Student: Which surface of the target, a bacterial dioxygenase, does this 66-residue minibinder cover?

The target sequence is: MVMMHDFNVTRNHVVFMDLPLVLDLSLLESGVPFGFNPSAGARLGVMPREGSNADIRWFDIDPCYVFHPVNAFEEGEKIVLYVSRQPEAFGSSSDDYAEVGRLWRWTIDLASGTVTEEQIDDRPGDFGRVADSVVGLDANYGYLMAMAGEGNSEEPVYGSALWKYDLHTGKCWEHHLGEGVRGGEPVFAADPESNGEDEGWIVTIVHSETTGSSKMIIVDAQDFESEPIATIHLPQRVPYGAHGSWIPDTSLL

The starting binder is: GDPDTVDYQVIAKLKRKNDDDDTFDPANTSTLVFGFTFPKEEAVDDLVVVVEAAPGLTVEAELIVV

Tutor: It covers strands and loops near the target's C-terminal end, including a largely hydrophobic patch of Trp201, Val203, Ile205, Met216 and Ile218, the strand from Ile229 to His233, and the loop around Gln236. Every structure and binding outcome here is a computed prediction, not a measurement.

Student: What do the binder mutations Val49→Lys and Val50→Ser do together?

Tutor: The modelled interaction gets weaker, so the start remains the incumbent. Binder loop residue Val49 rests on target Ile232, whereas lysine lies along His233, Leu234 and Pro235, leaving Ile232 to binder Val48. In strand 3, Ser50 keeps the backbone hydrogen bond to target His233 but loses valine's packing there. Either change could be responsible.

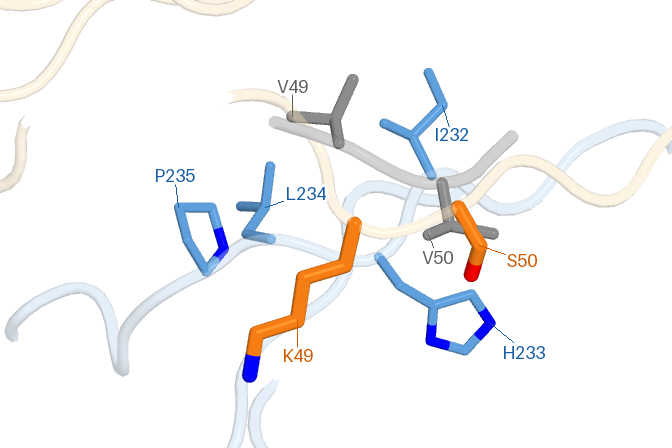
Val49→Lys and Val50→Ser are shown with old side chains in gray, new ones in orange, and target Ile232 to Pro235 in blue. Throughout, dashed lines are the polar contacts of just the one model drawn; the description keeps to bonds found in a majority of the models.

Student: What about Leu57→Val with Val59→Glu, in the binder's strand 4?

Tutor: The modelled interaction becomes much weaker, and this candidate cannot be placed reliably. In the incumbent, Leu57 touches target Ile229 and Val59 touches Ala230. Shortening one side chain and charging the other plausibly spoils that nonpolar fit.

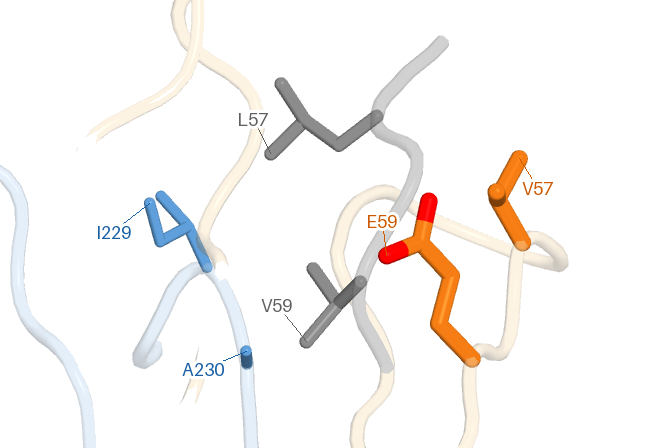
Leu57→Val and Val59→Glu are laid onto the incumbent's pose beside target Ile229 and Ala230.

Student: And Leu14→Met in strand 1 with Phe38→Glu in strand 2?

Tutor: This pair greatly weakens the modelled interaction, leaving no trustworthy bound arrangement. Binder Leu14 normally sits against target Trp201 and Ile229, and Phe38 against Gln236, Val238 and Pro239. Methionine is more flexible than leucine, and glutamate is costly to pull out of water, but their effects cannot be separated.

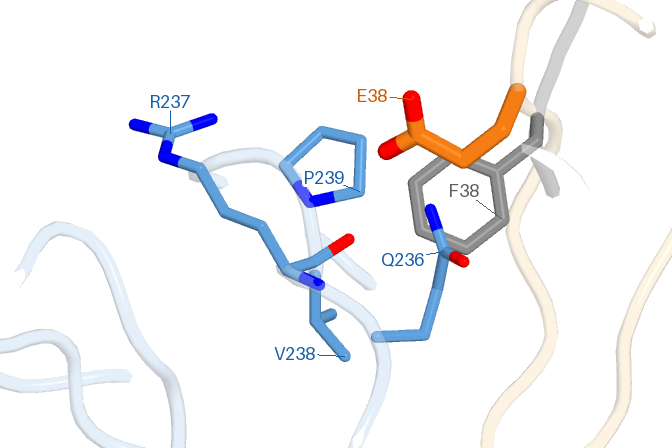
Phe38→Glu appears beside target Gln236, Arg237, Val238 and Pro239.

Student: Suppose those positions take Leu14→Lys and Phe38→Asn instead?

Tutor: Again the modelled interaction is far weaker, and the placement is too uncertain to describe new contacts. A charge facing target Trp201 and a small amide facing Val238 and Pro239 are probably poor substitutes for hydrophobic side chains.

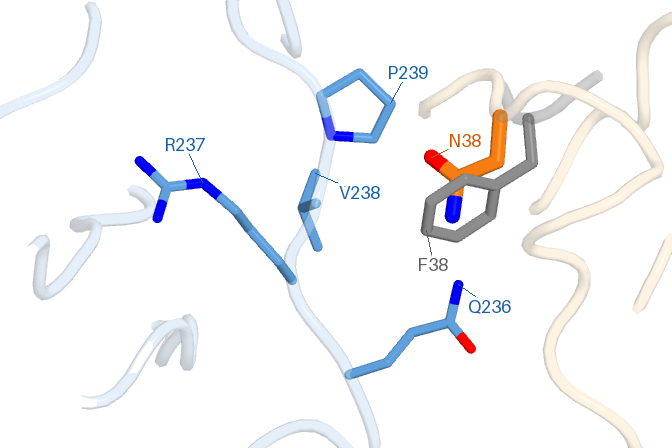
Phe38→Asn is superimposed on the incumbent's pose beside target Gln236 to Pro239.

Student: How does Ser30→Val, in strand 2, fare alone?

Tutor: It strengthens the modelled interaction, and this candidate becomes the incumbent. Both side chains lean on target Trp201, and valine may offer the ring a better nonpolar surface in this setting. The gain comes although binder Thr31 stops packing against target Asp249.

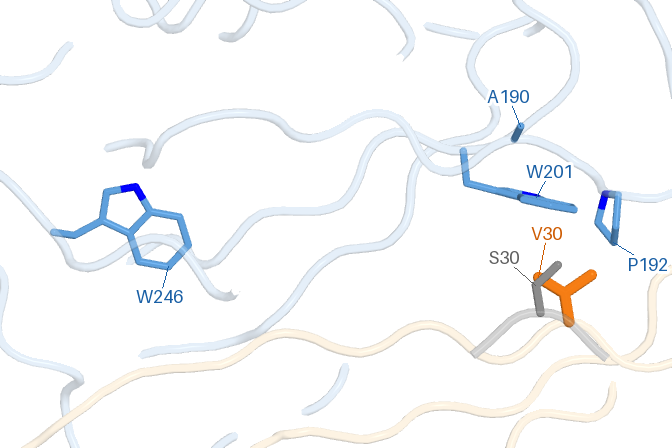
Ser30→Val is shown among target Ala190, Pro192, Trp201 and Trp246.

Student: What if Val30→Ser reverses that, alongside Leu32→Val?

Tutor: The modelled interaction gets stronger still, making this the incumbent. Binder Leu32 touches target Ile218, whereas Val32 meets Val187, Val203 and Trp246. Ser30 stays against target Trp201 and hydrogen-bonds to Trp246 and the Ala190 backbone. Binder Thr31 and Val33 gain backbone pairing with target Ile247 and Ser245, though Phe36 and Phe38 lose some packing. Only Val32 distinguishes this candidate from the start, so it earns the credit for that overall gain. Perhaps the shorter, strand-favoring side chain lets the backbones meet.

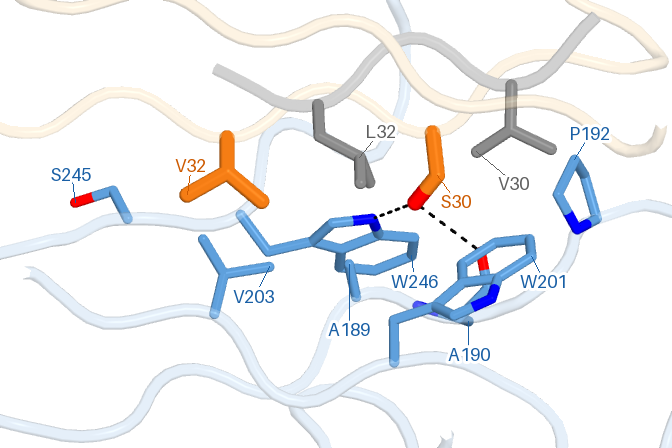
Leu32→Val and Val30→Ser appear with target Ala190, Trp201, Val203, Ser245 and Trp246.

Student: Further along strand 2, what does Phe36→Trp do?

Tutor: The modelled interaction is about the same, so Phe36 stays. Tryptophan keeps phenylalanine's contacts with target Val238 and Pro239, reaches Ile205 and hydrogen-bonds to Gln236. Meanwhile, binder Glu42 loses its backbone hydrogen bond to Gln236, which may offset the additions.

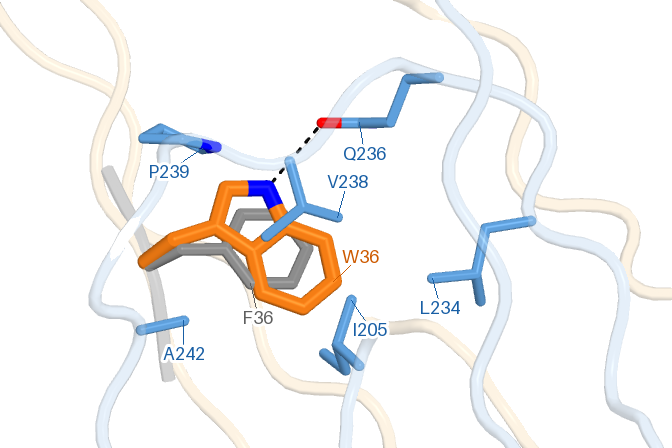
Phe36→Trp is drawn with target Ile205, Gln236, Val238 and Pro239.

Student: And Val44→Leu, in the following binder loop?

Tutor: It makes little difference to the modelled interaction and is not kept. Leucine lies against target Gln236 just as valine does, so the extra carbon finds no new partner.

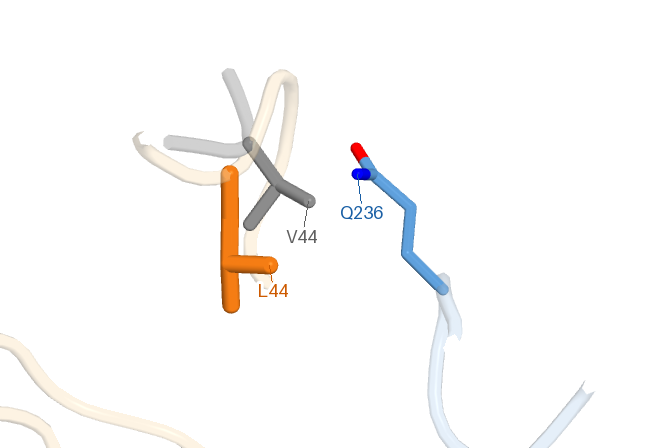
Val44→Leu is shown next to target Gln236.

Student: What about a polar residue there, Val44→Ser?

Tutor: The modelled interaction again holds level, and Val44 remains. Serine also touches target Gln236. Since valine, leucine and serine fare alike, this position seems fairly indifferent to size and polarity.

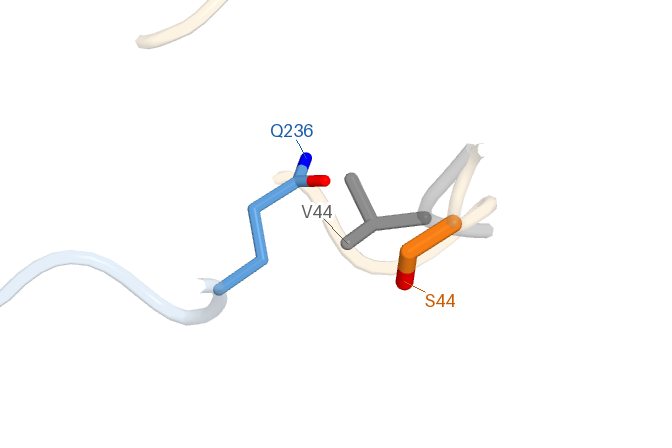
Val44→Ser appears alongside target Gln236.

Student: What happens with Glu52→Met in strand 3 and Leu57→Ser in strand 4?

Tutor: A much weaker modelled interaction results. Met52 preserves backbone pairing with target Thr231 but loses glutamate's hydrogen bond and packing with His233. Leu57 lies against target Trp201 and Ile229, while serine only grazes Ile229. A polar contact and a hydrophobic one disappear together, and either loss could matter.

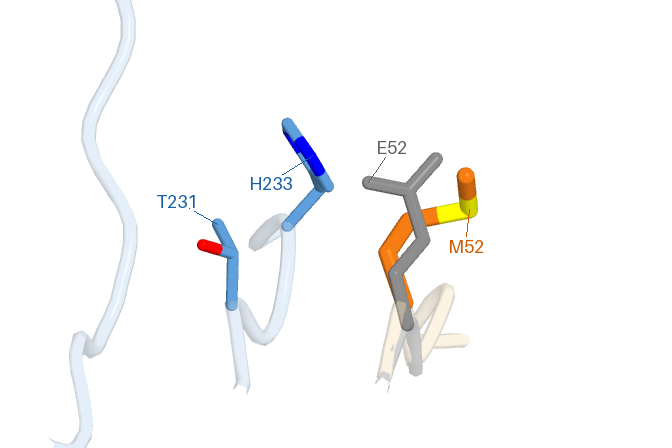
Glu52→Met is shown with target Thr231 and His233.

Student: How about Asn28→Trp, in a binder loop, with Ser30→Val?

Tutor: Together they weaken the modelled interaction. Asn28 hardly reaches target Pro192 and Glu193, while tryptophan covers both, touches Trp201 and hydrogen-bonds to Asp191. Val30 meets target Pro192 and Trp201 but gives up serine's hydrogen bonds to Ala190 and Trp246. Binder Arg16 switches its salt bridge from target Asp191 to Glu193, which also comes near the like charge of binder Asp25. Lost bonds and repulsion may outweigh the added packing, so valine's earlier benefit could depend on its neighbors.

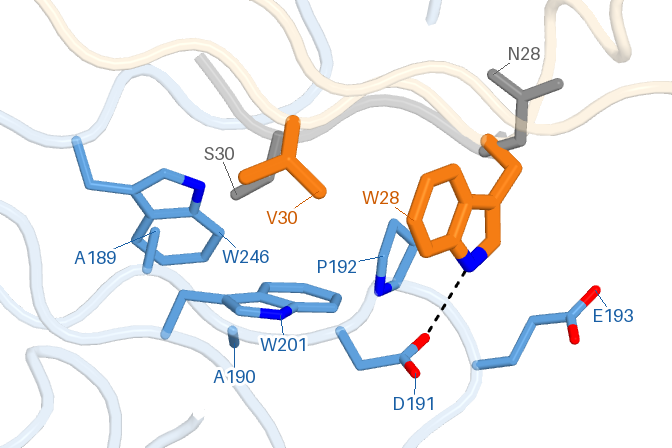
Asn28→Trp and Ser30→Val appear among target Ala190 to Glu193, Trp201 and Trp246.

Student: What does Leu14→His do by itself?

Tutor: The modelled interaction gets weaker. Histidine touches target Trp201 and Ile218, as leucine does, so its partners don't explain the drop. A polar ring may suit this hydrophobic spot less well, and binder Val50 also loses its packing against target His233.

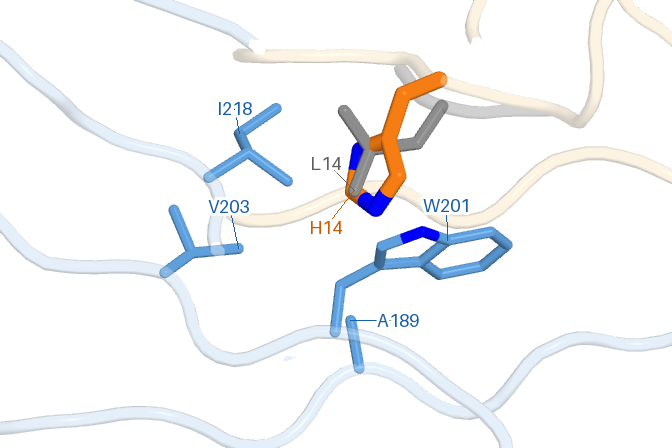
Leu14→His is drawn with target Ala189, Trp201, Val203 and Ile218.

Student: And Gly35→Asn with Phe38→Trp, both in strand 2?

Tutor: They leave the modelled interaction essentially unchanged, and the incumbent stands. Binder position 35 pairs with target His243 through its backbone either way. Trp38 retains phenylalanine's contacts with target Gln236 and Pro239 and adds Arg237, while binder Glu42 loses its hydrogen bond to Gln236.

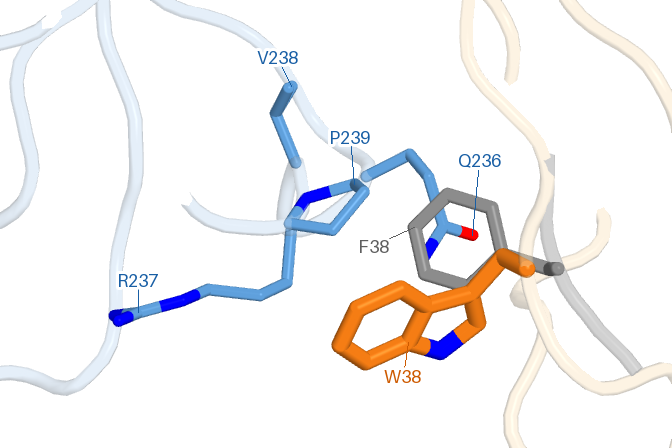
Phe38→Trp is shown beside target Gln236 to Pro239.

Student: What comes of Leu14→Ile with Phe38→Val?

Tutor: The modelled interaction grows stronger, and both mutations pass into the incumbent. Ile14 still meets target Trp201 and Ile218, and Val38 still meets Gln236 and Pro239. Binder Tyr8 and Phe36 now settle against target Gln236, with Tyr8 hydrogen-bonding to it. Beta-branched residues suit strands, and the smaller valine may make room for its neighbors, but neither mutation can be credited alone.

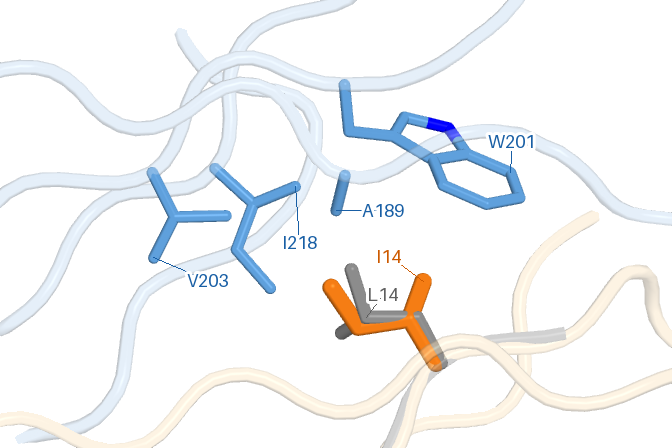
Leu14→Ile appears with target Ala189, Trp201, Val203 and Ile218.

Student: How do Leu47→Phe, in a binder loop, and Glu52→Asp fare?

Tutor: The modelled interaction scarcely moves, so neither is kept. Both residues at position 47 merely brush target Pro235. Asp52 keeps the backbone pairing with target Thr231 but loses glutamate's contacts with His233. Those contacts therefore look dispensable, which hints that Leu57→Ser does more of the damage in its pairing with Glu52→Met.

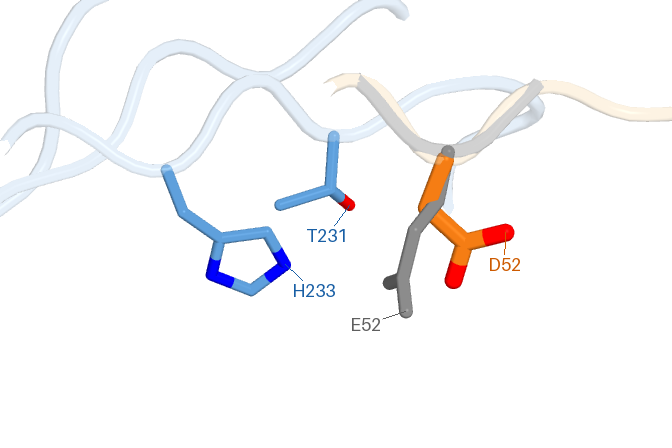
Glu52→Asp is drawn beside target Thr231 and His233.

Student: Which candidate ranks highest overall?

Tutor: The one carrying Leu14→Ile, Leu32→Val and Phe38→Val. Its modelled interaction is far stronger than the start's, and its interface is predicted with confidence.

Its sequence is: GDPDTVDYQVIAKIKRKNDDDDTFDPANTSTVVFGFTVPKEEAVDDLVVVVEAAPGLTVEAELIVV

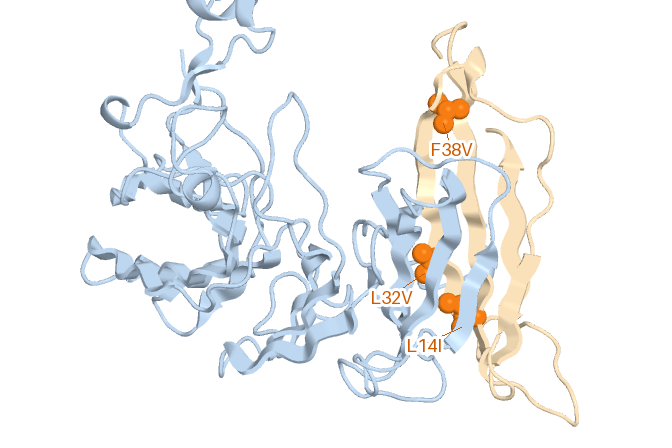
The whole final complex shows the target in pale blue, the binder in pale orange, and the changed side chains Ile14, Val32 and Val38 as orange spheres.

Student: So what does this target want from a binder?

Tutor: The predictions favor backbone pairing on both sides of a hydrophobic core. Binder Thr31, Val33 and Gly35 pair with target Ile247, Ser245 and His243, while binder Val50, Glu52 and Ala54 pair with target His233, Thr231 and Ile229. Between them, binder Phe34 spreads over target Val203, Ile205 and Met216, though no candidate varies it.

On the binder, they favor compact valine at 32, accompanied by hydrogen-bonding serine at 30, and isoleucine at 14 together with valine at 38. Leu57 and Val59 are best left hydrophobic. Position 44 is tolerant, and larger rings at 36 or 38 bring no clear gain. The predictions disfavor histidine at 14, lysine at 49 with serine at 50, tryptophan at 28 with valine at 30, and above all the combinations that put polar or charged side chains at 14, 38, 57 or 59.